Engineer: The target is a thioredoxin-dependent peroxiredoxin from Bacteroidota: MKINETVTKFCVKDQNGNEINSENLMGKKWVLYFYPKDMTPGCTQQACNIRDNYSLLKKHGIEIFGVSMDTAEKHQKFIEKYTLPFPLIVDTDKKLIDLFVTWGEKSFLGKVFNGILRKTFLINEENKIHYIIEKPKVKDHVQEILTHFGINS

The starting design is a 67-residue minibinder: QSELERIYEEFEAMDFESMSASELEIIIDRYTARVPAVKDSVPEEESDLLNLNYDILDIAYMMKEAQ

Backbone model:
């Protein structure tokens, strides 16, 4: 997926088995953020930043969804432990990971690991990719989202 | 040598896949001490360093859970 591309339609499920259909998000600003694993410290910090600023996202009509390969049960525990007010998509089959190309080598100075790349996709009301945050800041994630949507806060 | 470069060198020297649970716990303890509490703010210029410290913690937790 590239900036200004229309999101290829998808239908996935959140931690409770609720359907999230991309066609039903037409008319809203929405965000997919991909993260490696529930309960790890960096992923927790990122989720808590979203939680602590969730009212600001809602004020501007922005929907947000987390995506990882964790099971629905793990997502439910993560949400309960940290009181997360937004849904987490169960992508155990890598459906969204493949569609958004967020699986890759974490290469740094020649060292290689394979896994989910931490990326955040900002999608506009026409289901077009508005912006891609390639290295989101775990402590300032919502501010980055708002800034790239052109929202002063 | 900057702190960011030093931490990158530490990261490259880590063989997470070969570490025992007790070795991974040492990494977790070390890097937990380097990150602020969840509610604390950090200066913008420290963001890359903070992200790297969190990446190391995330990998160590994932490897420990896999055992």
């Amino acid at each position: 997926m590239k900036i200004n591309e229309t999101v290829t339609k998808f239908c996935v499920k959140d931690q409770n088995g609720n359907e999230i259909n991309s066609e039903n998000l037409m008319g809203k600003k929405w965000v997919l953020y991909f993260y490696p694993k529930d309960m790890t410290p960096g992923c927790t910090q990122q989720a808590c930043n979203i939680r602590d600023n969730y009212s600001l996202l809602k004020k501007h009509g922005i929907e947000i969804f987390g995506v990882s390969m964790d099971t629905a049960e793990k997502h439910q525990k993560f949400i309960e432990k940290y009181t997360l007010p937004f849904p987490l998509i169960v992508d155990t089959d890598k459906k969204l990971i493949d569609l958004f190309v967020t699986w890759g080598e974490k290469s740094f100075l020649g060292k290689v690991f394979n896994g989910i790349l931490r990326k955040t996709f900002l999608i506009n009301e026409e289901n077009k990719i508005h912006y891609i945050i390639e290295k989101p800041k775990v402590k300032d994630h919502v501010q980055e989202i708002l800034t790239h949507f052109g929202i002063n806060s | 040598q900057s702190e960011l470069e030093r931490i990158y060198e530490e990261f490259e020297a880590m063989d997470f896949e070969s570490m025992s649970a007790s070795e991974l716990e040492i990494i977790i303890d070390r890097y937990t001490a380097r990150v602020p509490a969840v509610k604390d703010s950090v200066p913008e210029e420290e963001s890359d360093l903070l992200n790297l410290n969190y990446d190391i913690l995330d990998i160590a937790y994932m490897m420990k859970e896999a055992q």

Where do they meet?

Analyst: The site includes the target's Thr40, Pro41, Gly42 and Gln45 around Cys43, a hydrophobic patch at Phe108 and Leu109, Arg118, and a lysine-rich loop from Lys135 to Lys139. The binder's third helix makes most of the contacts, with others from the first two helices and the loops. Every structure and binding outcome here comes from a model, not from measurement.

Engineer: What happens with Ser22→Glu, in the binder's second helix?

Analyst: It is predicted to be neutral. Neither serine nor glutamate keeps a contact with the target, so the added charge has no partner there. Ser22 stays.

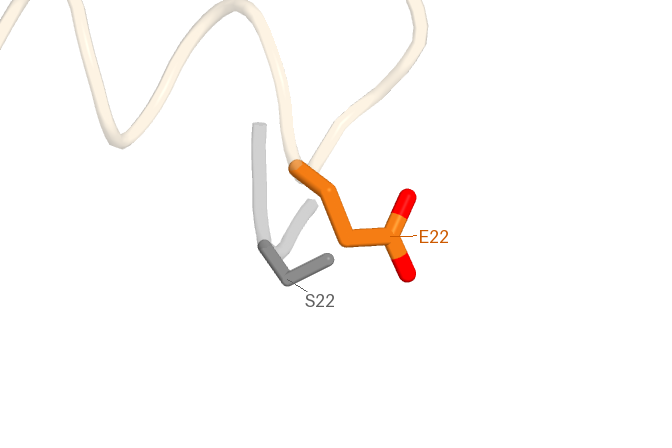
Ser22→Glu, with the old side chain gray, the new one orange and no target residue near enough to draw, though such residues are blue in other close-ups. Only one of the repeated predictions is pictured each time, with dashes for its possible hydrogen bonds; the text follows the consensus of the predictions, so the two can differ.

Engineer: And Asp58→Asn, in the third helix?

Analyst: Computed binding goes down sharply. Asp58 lies against the target's Thr40 and Gly42, hydrogen-bonds to Thr40 and the Gly42 backbone, and forms a salt bridge with Arg118. With asparagine, the model cannot place the binder reliably. The two side chains are similar in size, which suggests that the charged carboxylate is what matters.

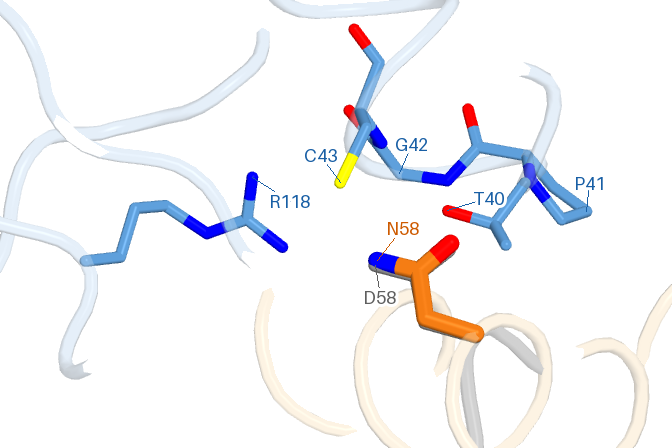
Asp58→Asn, overlaid on the earlier pose, with the target's Thr40, Gly42, Cys43 and Arg118.

Engineer: How does Ala13→His fare, in the first helix?

Analyst: It ranks about the same. Alanine only grazes the target's Lys111, and the larger histidine does no more, so the mutation is not kept.

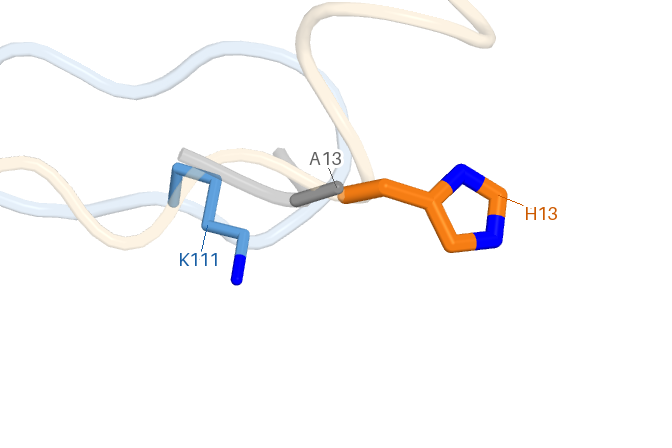
Ala13→His beside the target's Lys111.

Engineer: What about Met62→Phe, in the third helix?

Analyst: That design is less likely to bind, by the model. Met62 rests against the target's Lys37, while the phenylalanine variant has no dependable bound position. Both residues are hydrophobic, but a rigid ring may not fit where a flexible chain does.

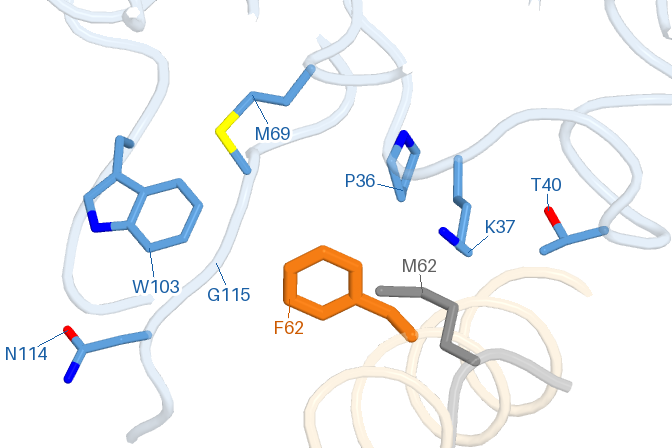
Met62→Phe among target residues including Lys37, Thr40 and Trp103.

Engineer: On the same helix, Tyr54→Arg?

Analyst: It is predicted to be highly deleterious. Tyr54 nestles against the target's Pro41, Gly42, Gln45 and Val138, and with arginine the binder's placement becomes uncertain. A flexible, charged chain is probably a poor substitute for a broad ring on this largely nonpolar surface.

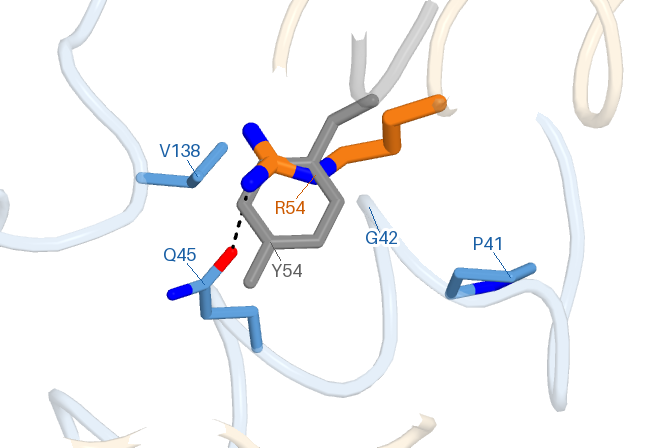
Tyr54→Arg with the target's Pro41, Gly42, Gln45 and Val138.

Engineer: What does Tyr8→Leu do in the first helix?

Analyst: The model predicts that it is tolerated, with no gain. Tyrosine touches the target's Phe108 and Leu109, whereas leucine reaches only Leu109. The ring's contact with Phe108 appears dispensable, though Tyr8 is retained.

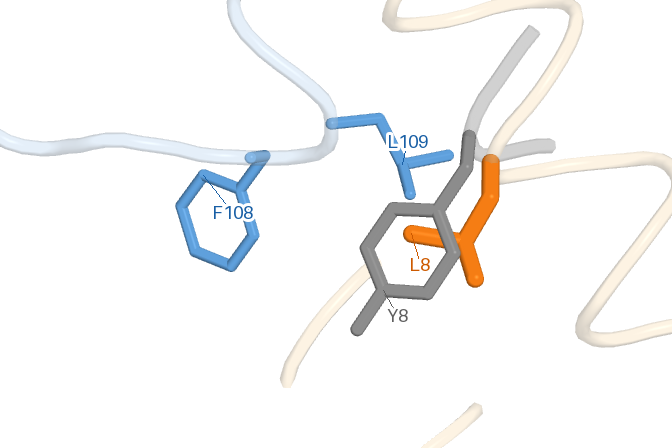
Tyr8→Leu next to the target's Phe108 and Leu109.

Engineer: Back in the third helix, what about Asp58→Leu?

Analyst: It ranks far worse. Leucine can supply neither the hydrogen bonds to the target's Thr40 and Gly42 nor the salt bridge to Arg118, and no reliable complex emerges. Like asparagine, it lacks the negative charge this spot seems to need.

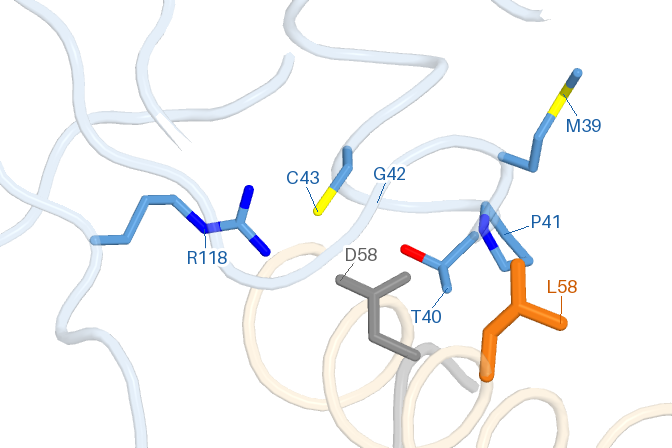
Asp58→Leu, superimposed on the earlier pose, with the target's Thr40, Gly42, Cys43 and Arg118.

Engineer: And Ala37→Thr, in the second helix?

Analyst: Computed binding is essentially unchanged. Ala37 has a backbone hydrogen bond with the target's Lys139, while threonine holds no lasting contact, so that bond seems to count for little. The starting sequence is still the best design so far.

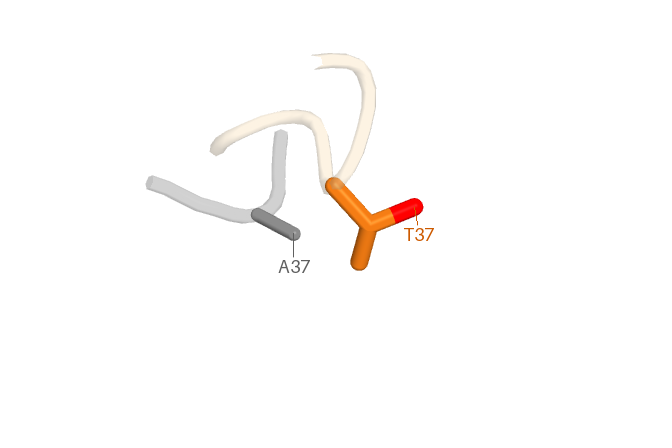
Ala37→Thr, with no target residue close enough to show.

Engineer: How about Arg30→Glu, also in the second helix?

Analyst: It is predicted to be beneficial, and the variant becomes the best design so far. Neither residue stays in touch with the target. Elsewhere, the binder's Glu46 gains a salt bridge with the target's Lys139, and its Asn51 settles against Val138. A more negative binder may suit this lysine-rich site, but that is an inference, and the extra glutamate at position 22 brought no such gain.

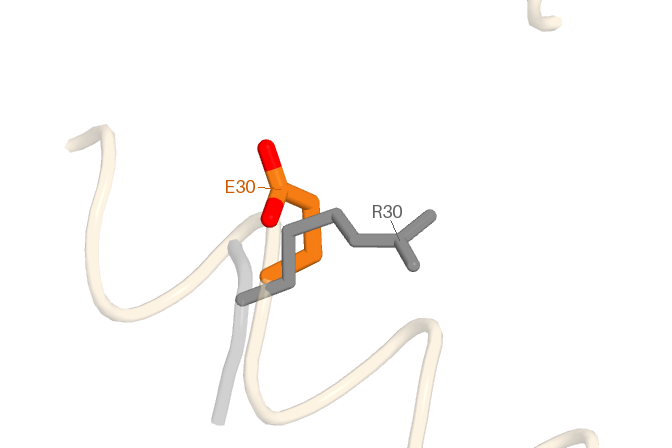
Arg30→Glu, with no target residue within drawing range.

Engineer: With Glu30 in place, what does Ser47→Glu do in the third helix?

Analyst: Computed binding goes down. Both side chains lie against the target's Lys137, but glutamate also comes near its Asp140, where like charges probably repel. The binder's Phe11 picks up the target's Lys111, while the new Glu46 salt bridge and the Asn51 packing disappear. Ser47 stays.

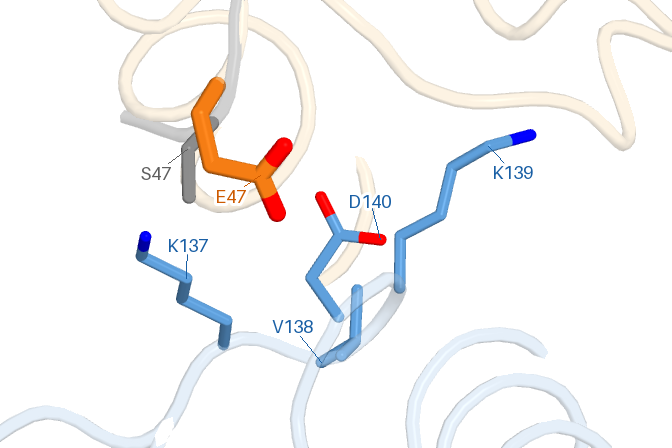
Ser47→Glu beside the target's loop from Lys137 to Asp140.

Engineer: What is the prediction for Tyr54→Asp?

Analyst: It is predicted to be severely damaging. In the best design so far, Tyr54 hydrogen-bonds to the target's Gln45 as well as covering Pro41, Gly42 and Val138. Aspartate leaves the model without a trustworthy arrangement. Either charge now fares badly here, pointing to a need for the large, uncharged ring.

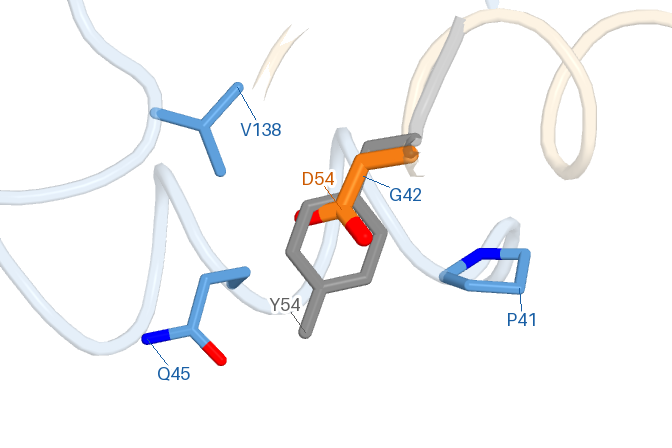
Tyr54→Asp, laid over the earlier pose, with the target's Pro41, Gly42, Gln45 and Val138.

Engineer: And Met14→Tyr, in the loop after the first helix?

Analyst: It ranks worse and is dropped. Methionine just brushes the target's Phe108, whereas Tyr14 makes a backbone hydrogen bond with Lys111. The binder's Glu44 gains a salt bridge to the target's Lys137, but the Glu46 bridge and the Asn51 packing are lost. This exchange does not clearly explain the decline.

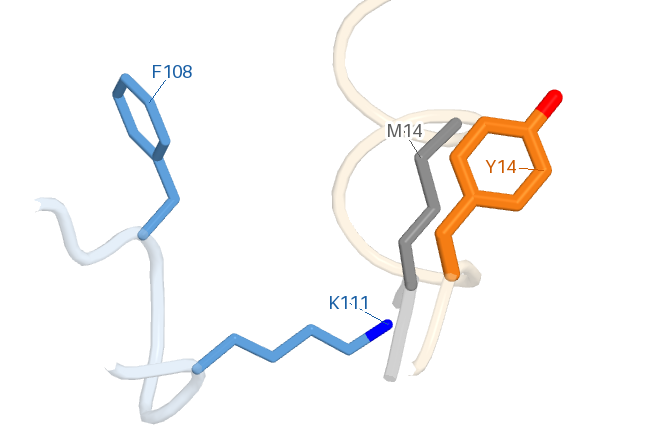
Met14→Tyr near the target's Phe108 and Lys111.

Engineer: What comes of Ala60→Val, in the third helix?

Analyst: Computed binding goes up greatly, making this the best design so far. Alanine has no persistent contact, but valine reaches the target's Phe108, and the binder shifts position. Its Ile56 now meets Phe108 too, its Phe16 meets Leu109, and its Glu44 pairs with Lys137. The larger nonpolar side chain probably helps a hydrophobic cluster form over that patch. This apparently outweighs losing the Asn51 packing and the salt bridges from the binder's Glu46 to Lys139 and Glu65 to Lys37.

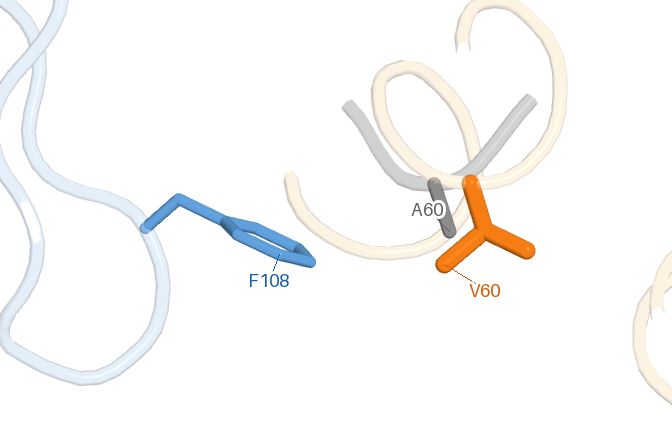
Ala60→Val with the target's Phe108.

Engineer: With Val60 carried forward, how does Lys64→Met do, one helical turn along?

Analyst: The prediction is neutral, so Lys64 remains. Neither side chain engages the target consistently, and the added nonpolar surface seems to have nothing to cover.

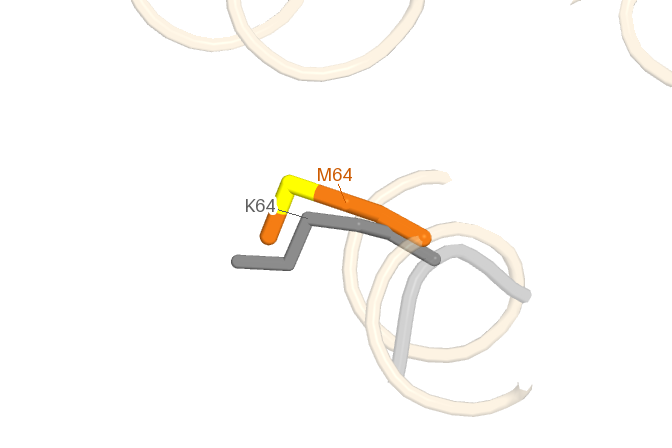
Lys64→Met, with no target residue near enough to appear.

Engineer: What about Pro36→Val, in the binder's second helix?

Analyst: It is predicted to be advantageous and joins Glu30 and Val60 in the best design so far. Neither proline nor valine holds a contact with the target, but the binder's Lys39 now leans on the target's Gln45. Removing proline restores a backbone NH and may let the helix settle differently, so the effect is probably indirect.

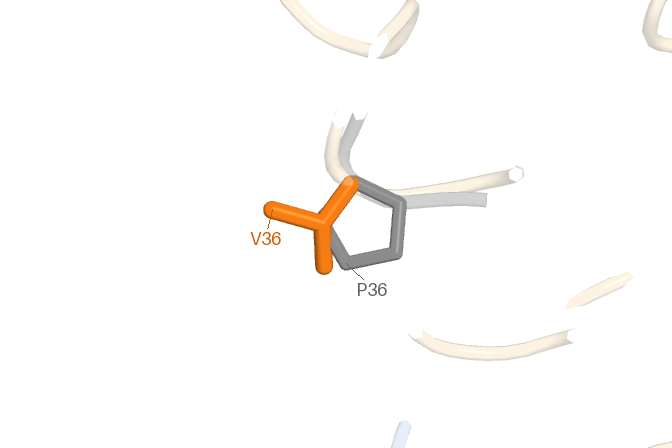
Binder mutation Pro36→Val, with no target residue close enough to draw.

Engineer: On that background, Tyr8→Arg in the first helix?

Analyst: The ranking hardly moves. Tyrosine's contact with the target's Leu109 goes, and arginine finds no regular partner, while the binder's Lys39 and Ser47 come against the target's Lys139 and Lys137, respectively. As with leucine, position 8 looks permissive. Tyr8 stays.

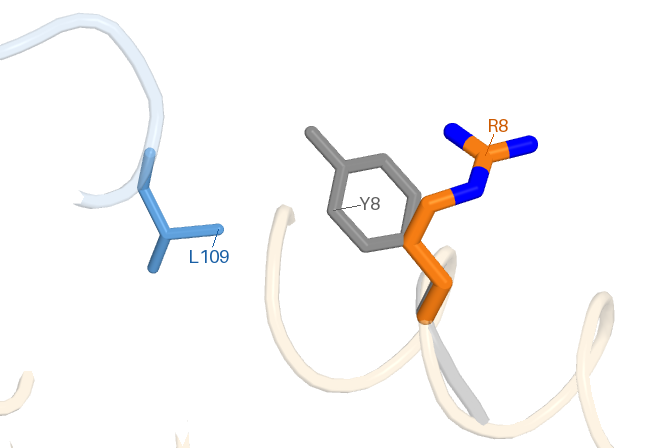
Tyr8→Arg beside the target's Leu109.

Engineer: And Tyr61→Met, in the third helix?

Analyst: By the model, it is about as likely to bind, and it is not adopted. Tyrosine spans the target's Met39, Thr40 and Pro41, and methionine keeps Thr40 and Pro41. The binder's Tyr54 regains its hydrogen bond to the target's Gln45, while its Asp48 loses a salt bridge with Lys135. A flexible nonpolar chain seems adequate here.

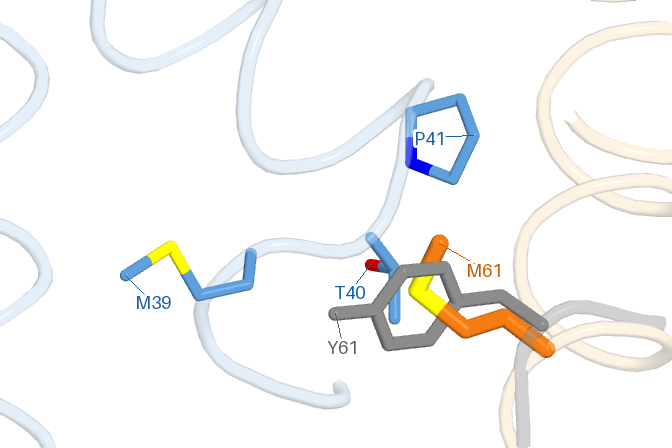
Tyr61→Met with the target's Met39, Thr40 and Pro41.

Engineer: Which design comes out best overall?

Analyst: The one carrying Arg30→Glu/Pro36→Val/Ala60→Val, which ranks far better than the start and has a confidently predicted interface: QSELERIYEEFEAMDFESMSASELEIIIDEYTARVVAVKDSVPEEESDLLNLNYDILDIVYMMKEAQ

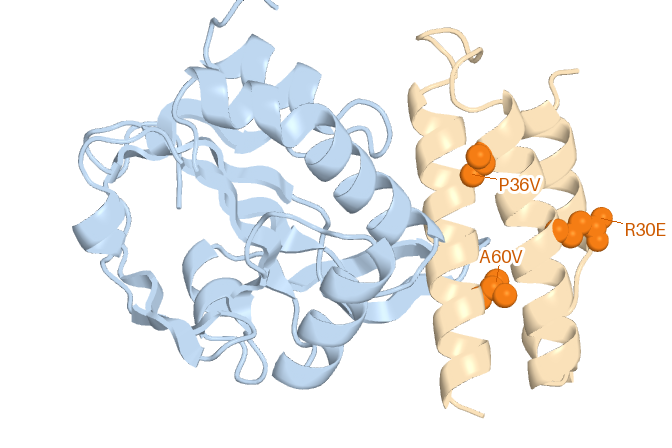
The whole final complex, with the target pale blue, the binder pale orange and the side chains that differ from the start as orange spheres.

Engineer: So what does this target want from a binder?

Analyst: The predictions favor a helix with two anchors. Asp58 offers a carboxylate to the target's Thr40, Gly42 backbone and Arg118, and Tyr54 lays a ring across Pro41, Gly42, Gln45 and Val138. They also favor nonpolar cover for the target's Phe108 and Leu109. Val60 brings the largest predicted gain, and the binder's Phe16, Ile56, Ile59 and Met63 share that patch.

Around this core, the binder's Glu17, Glu44, Asp48 and Asp55 pair with the target's Lys111, Lys137, Lys135 and Arg118, and its Asn51 hydrogen-bonds to the target's backbone at Pro136 and Val138, though no step tests these individually. Away from direct contact, the model prefers glutamate at binder position 30 and valine at 36, while positions 8, 13, 22, 37, 61 and 64 tolerate the mutations tried.

The predictions argue against removing the charge at binder position 58, swapping the ring at 54 for a charged residue, or placing phenylalanine at 62, tyrosine at 14, or glutamate at 47, beside the target's Asp140.